# Varying a minibinder against a Helicobacter pyrophosphokinase

The starting design is a 63-residue minibinder that rests three helices and a connecting loop against 2-amino-4-hydroxy-6-hydroxymethyldihydropteridine pyrophosphokinase, a folate pathway enzyme from Helicobacter. All structures and outcomes here are computed predictions, and none has been tested experimentally.

Target sequence: MNLTLSASMYYPKIFSKTHRDSKRHNVVLLGIGGNQPQTPKAFRNLVRVLYANPNISHIESSSLLENPAFGFIHQPSFINATLFLHTAYTLTELYALVFYLERRFGRPRKRAFKNAPRIIDIDIIFFNTLILKRGYLTIPHPHWQNRESVCIPMSFMKFH

Starting binder sequence: MSKEEEFKEELKKVSKNELLRRLIIAGSKYLGLQPNYTIKEAKKILKRTLKFLKKRGYEVKED

The binder's helix 1 lies along the target's N-terminal residues. Helix 2 covers a largely hydrophobic surface that includes target F84, F126 and F159, and the following loop passes target N128 and T129. Helix 3 follows the target's helical stretch from W144 to F156.

Each candidate carries one mutation and is compared with the reference, meaning the best design so far. The starting design is the first reference.

## Around the target's C-terminal stretch

The first candidate carries R48K in helix 3, and predicted affinity is about unchanged. The arginine hydrogen-bonds to target N146 and the backbone of Q145, and lies against E148 and C151. Lysine only grazes this patch, while the pose shifts and binder F7 picks up target M9. The retained positive charge may make up for the lost hydrogen bonds. The reference keeps R48.

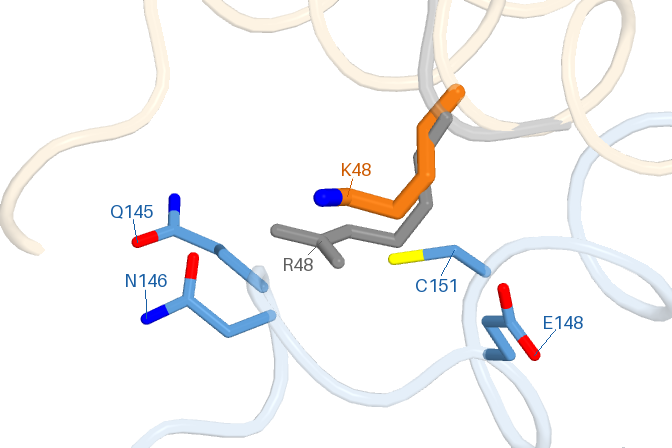
R48K beside target Q145, N146, E148 and C151, with the old side chain in gray, the new one in orange and target residues in blue. These views use one predicted model apiece and draw its polar contacts as dashes; the text counts only contacts that most of the models share.

With L19K in helix 2, predicted affinity falls sharply. The leucine rests on target F156, whereas the lysine variant cannot be placed reliably on the target. A likely cause is the cost of burying a charge where a nonpolar side chain covered the aromatic ring. L19 stays.

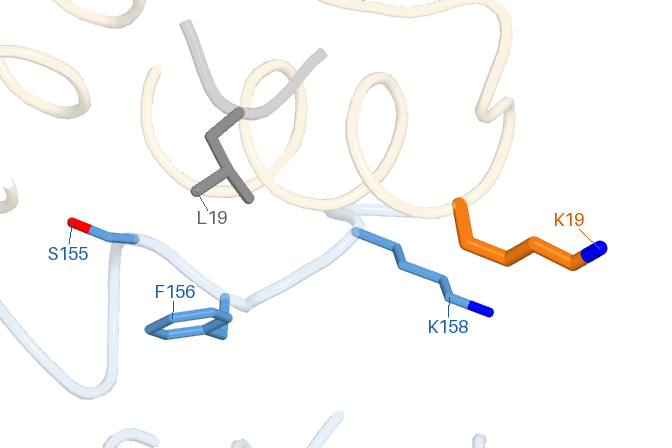
L19K overlaid on the reference pose, near target S155, F156 and K158.

## Helix 1 and the target's N-terminal residues

E6L, in helix 1, leaves predicted affinity about level. The glutamate only brushes target M9, and the leucine finds no lasting partner. Added hydrophobic surface seems to offer little where there is nothing to bury it against, and the mutation is not kept.

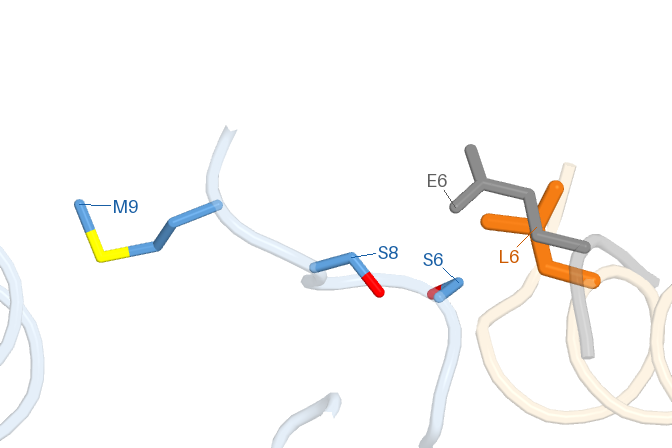
E6L near target S6, S8 and M9.

Next along the helix comes F7Y, and predicted affinity falls. The phenylalanine sits against target L5 and A7, but with tyrosine the binding pose is uncertain. Tyrosine adds only a hydroxyl, so this nonpolar spot may lack either room for it or a hydrogen-bond partner. F7 is retained.

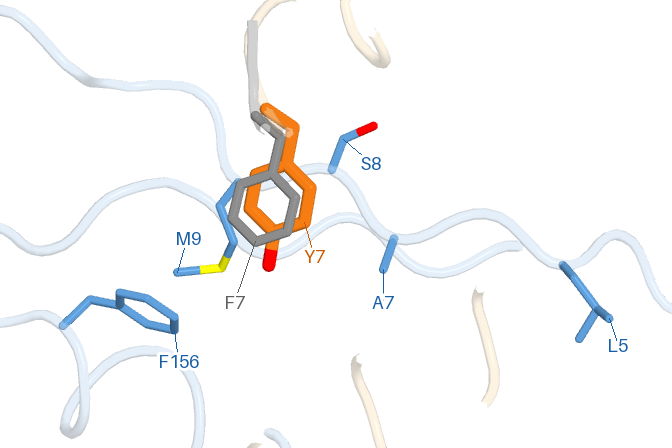
F7Y among target L5, A7, S8, M9 and F156.

L11Y, one turn further on, lowers predicted affinity. Like binder L19, this leucine touches target F156. The tyrosine variant has no dependable pose to inspect, but a larger, stiffer side chain with a polar tip plausibly crowds the packing around that ring. The reference is unchanged.

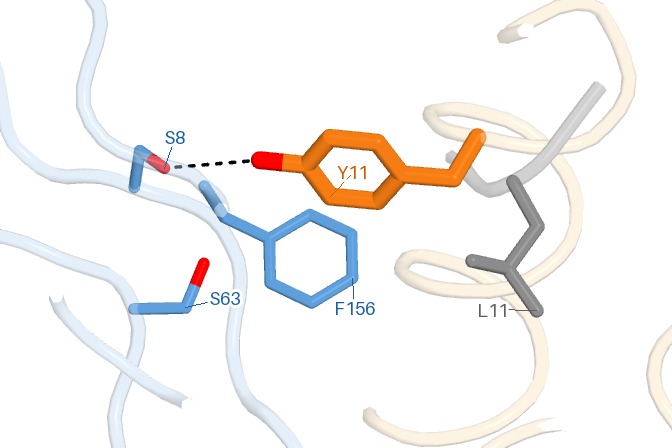
L11Y with target S8, S63 and F156.

## The loop and helix 3

The loop mutation L33H makes no clear difference to predicted affinity. Leucine touches target F126, N128 and T129, while histidine keeps only T129. The lost contacts apparently contribute little, and the position tolerates this more polar side chain. L33 remains in the reference.

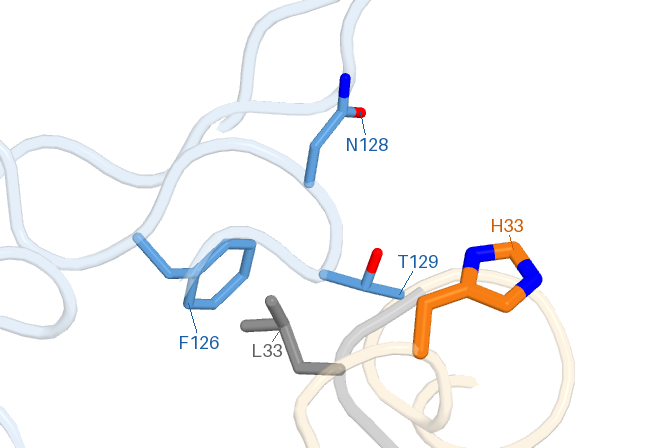
L33H beside target F126, N128 and T129.

R48M, in helix 3, brings a large fall in predicted affinity. Methionine is long and flexible, but it is uncharged and cannot donate arginine's hydrogen bonds to target Q145 and N146. No trustworthy pose emerges. Since lysine is tolerated here, the positive charge near target E148 is probably the more important loss. The mutation is dropped.

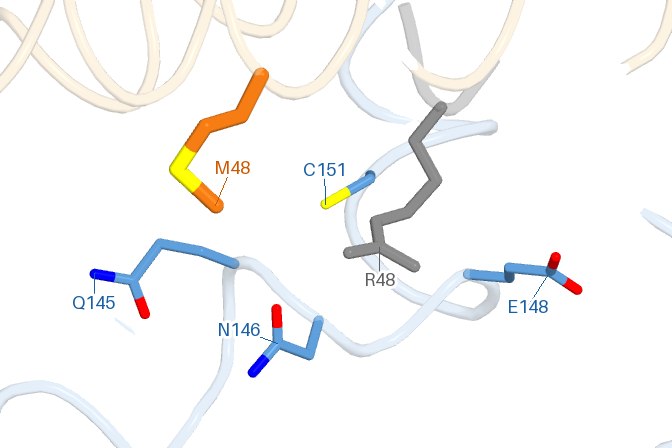
R48M overlaid on the reference pose, with target Q145, N146, E148 and C151.

With E41D, early in helix 3, predicted affinity rises. Both acidic side chains make only glancing contact with target Q145, so the local contacts do not explain the gain. Elsewhere, binder P35 now meets target T129 and binder N36 hydrogen-bonds to the backbone of target L130, while binder Y30 loses target F84. The shorter side chain may let the neighboring loop settle differently. This candidate becomes the reference.

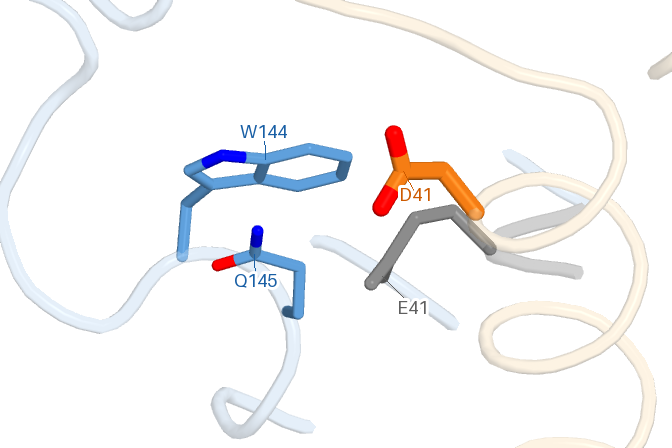
E41D next to target W144 and Q145.

A turn along the same helix, I45W sends predicted affinity far down. The isoleucine fits among target W144, C151 and M154, and the tryptophan variant has no well-defined placement. Both residues are hydrophobic, which points to size as the problem: the indole ring probably overfills a space that isoleucine already occupies well. I45 stays.

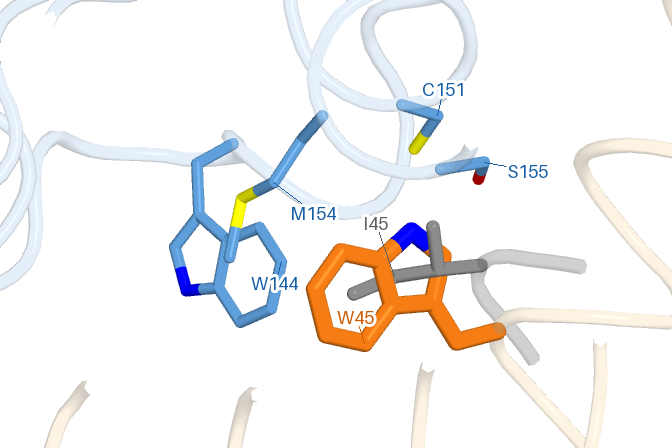
I45W among target W144, C151, M154 and S155.

The next candidate has F52M, later in helix 3, and its predicted affinity falls. Phenylalanine contacts target L65, E148 and I152, and methionine gives up L65. Binder N36, Y37 and I45 also lose target P140, W144 and C151, respectively. In exchange, binder Y30 and L31 gain target F84 and L29, and binder R56 forms a salt bridge with target E148. The trade appears unfavorable, and this reference keeps F52.

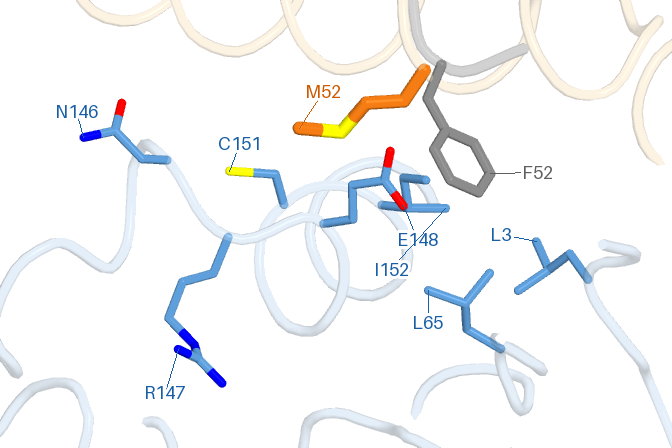
F52M with nearby target residues, including L3, L65, E148 and I152.

F52I, at the same position, also reduces predicted affinity. Isoleucine holds on to target E148 and I152 but misses L65. Binder I45 loses target M154 as well, and binder R48 comes away from target E148 and C151. The short, branched side chain may lack the reach to seat this part of the helix. It is not carried forward.

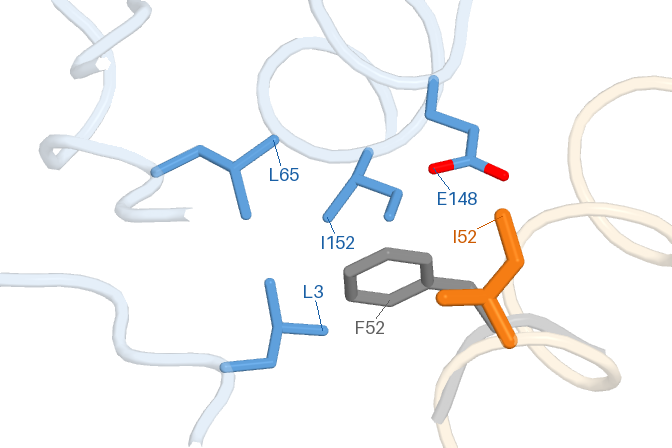
F52I near target L3, L65, E148 and I152.

## The contact faces of helices 2 and 3

When helix 2 takes R22W, predicted affinity falls steeply. The arginine lies against target K158, presumably through the aliphatic parts of these like-charged side chains. With tryptophan, the arrangement of the complex is unresolved. A broad, rigid ring may not fit where a slender, flexible chain does, and R22 is kept.

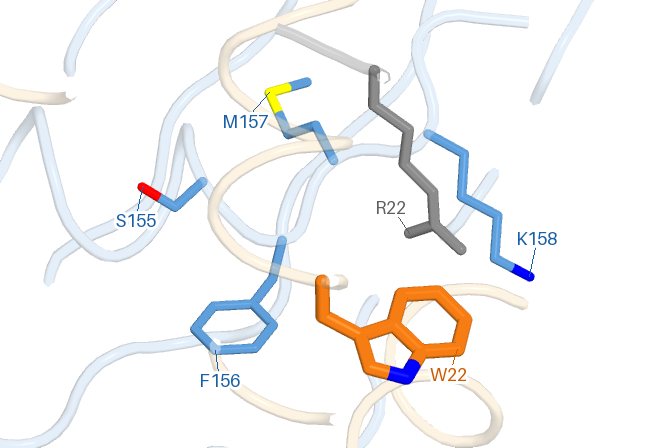
R22W overlaid on the reference pose, beside target S155, F156, M157 and K158.

A26L, one turn along helix 2, raises predicted affinity. Alanine reaches only target F159, whereas leucine also reaches F84 and F126, apparently filling spare room among the aromatic rings. Binder Y30 gains contact with target F84, H86 and F159, although the loop contacts that appeared with E41D are lost. The new reference carries E41D and A26L.

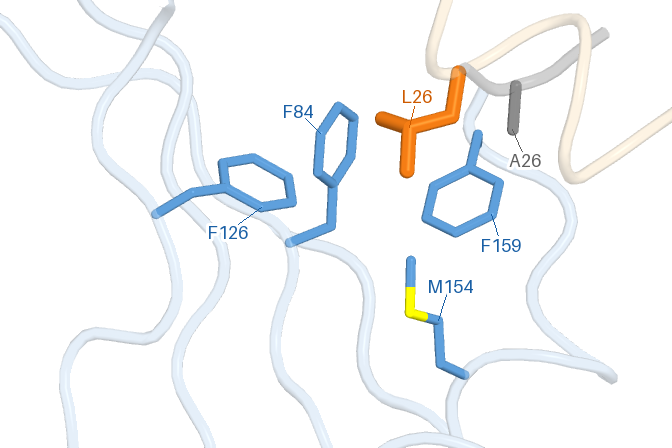
A26L among target F84, F126, M154 and F159.

On this reference, R48K in helix 3 again leaves predicted affinity essentially where it was. Lysine loses the arginine's hydrogen bonds to target N146 but still lies along N146, E148 and C151. This supports the inference that charge matters more here than those particular bonds. The reference retains arginine.

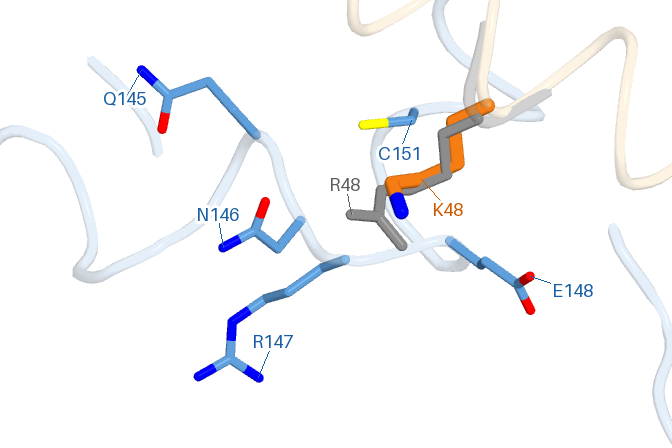
R48K with target Q145, N146, R147, E148 and C151.

Back in helix 2, L23Q makes predicted affinity fall. Leucine lies against target M154 and S155. Glutamine keeps M154 and hydrogen-bonds to its backbone, but loses S155. Binder D41 also loses its contact with target Q145, and binder T49 its hydrogen bond to the backbone of target C151. The new bond probably does not repay the cost of taking an amide out of water and loosening the packing. L23 stays.

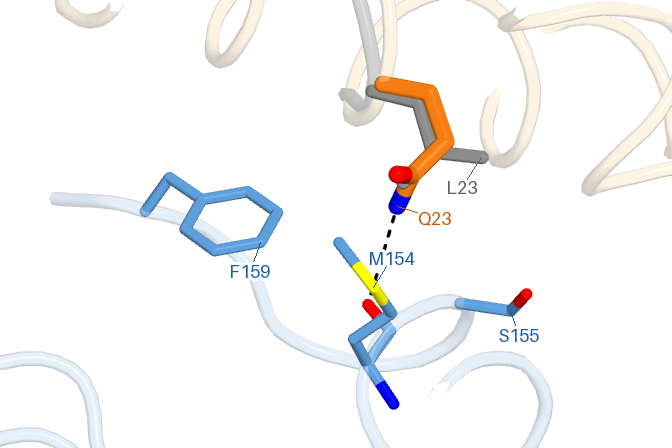
L23Q beside target M154, S155 and F159.

For Y30V, near the end of helix 2, the fall in predicted affinity is large. Tyrosine spans target V27, F84, H86 and F159 and hydrogen-bonds to the backbone of H160, while valine reaches only F84. Binder L26, L31 and N36 lose target F126, N128 and T129, respectively. New contacts from binder L26 to target M154 and from binder R56 to target N67 evidently do not compensate. Valine seems too small to cover this broad patch, and Y30 is kept.

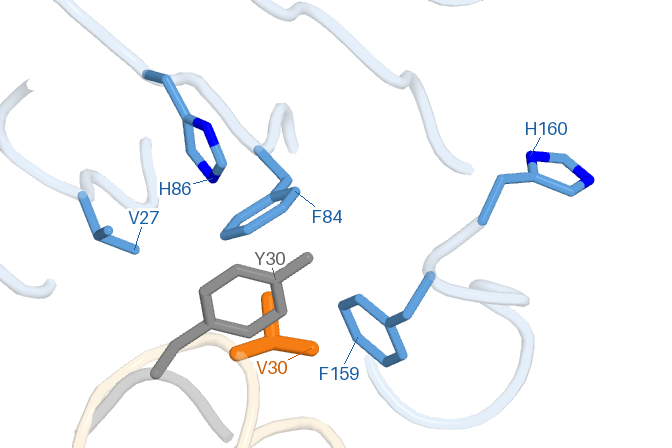
Y30V with target V27, F84, H86, F159 and H160.

F52M in helix 3 is now applied to the reference carrying E41D and A26L, and predicted affinity rises. Methionine again keeps target E148 and I152 and gives up L65, but here it also reaches target L3, with no losses elsewhere. This candidate differs from the earlier F52M candidate only by A26L. Leucine there may steady the binder enough for the flexible methionine to find a useful fit, so a mutation's outcome on one background need not hold on another. F52M is carried forward.

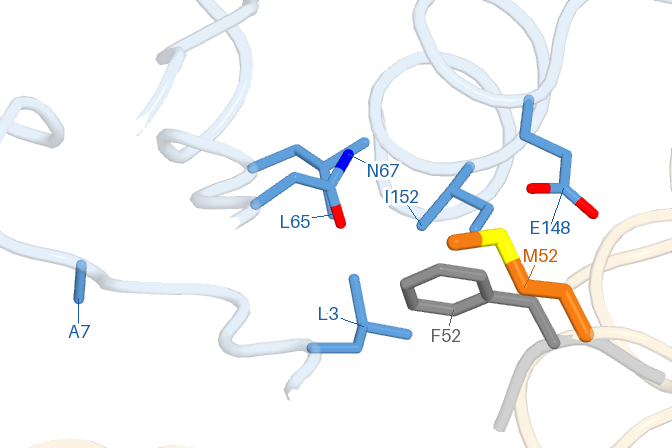
F52M near target L3, A7, L65, N67, E148 and I152.

## The interface as a whole

The best design overall combines A26L, E41D and F52M. Its predicted affinity is far above that of the starting design, and its interface is modelled with confidence.

Final binder sequence: MSKEEEFKEELKKVSKNELLRRLIILGSKYLGLQPNYTIKDAKKILKRTLKMLKKRGYEVKED

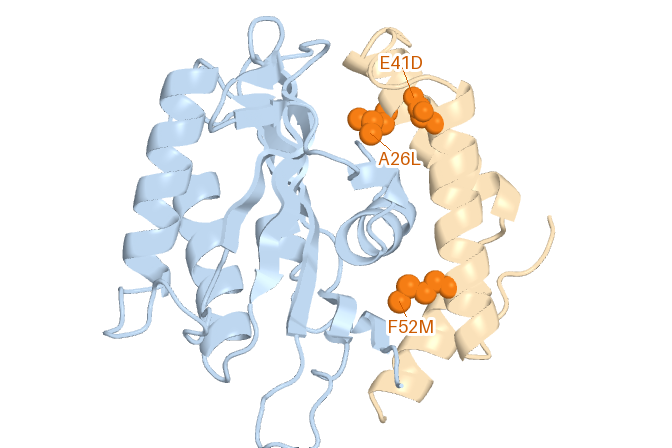
The final complex, with the target in pale blue, the binder in pale orange and the side chains changed by A26L, E41D and F52M as orange spheres.

The predictions favor a binder that covers the target's nonpolar patches with side chains of closely matched size. Binder F7, L11, L19 and L53 gather around target F156, and tyrosine at 7 or 11 and lysine at 19 are disfavored. On helix 2, they favor leucine at 23 against target M154 and S155, leucine at 26 among target F84, F126 and F159, and the large aromatic Y30 alongside. Glutamine at 23, valine at 30 and tryptophan in place of the flexible R22 all lower predicted affinity.

On helix 3, the predictions prefer the short aspartate at 41, which hydrogen-bonds to target Q145 in the final model, and isoleucine over bulky tryptophan at 45. Position 48 appears to need a positive charge near target N146 and E148, from either arginine or lysine. Position 52 suits a hydrophobic side chain with reach, and methionine beats phenylalanine only with binder L26 present. Binder positions 6 and 33 are indifferent to the mutations tried. Overall, the predictions reward filling spare hydrophobic space, and they argue against crowding filled sites, putting polar groups into nonpolar contacts, shrinking Y30 or removing the charge at 48.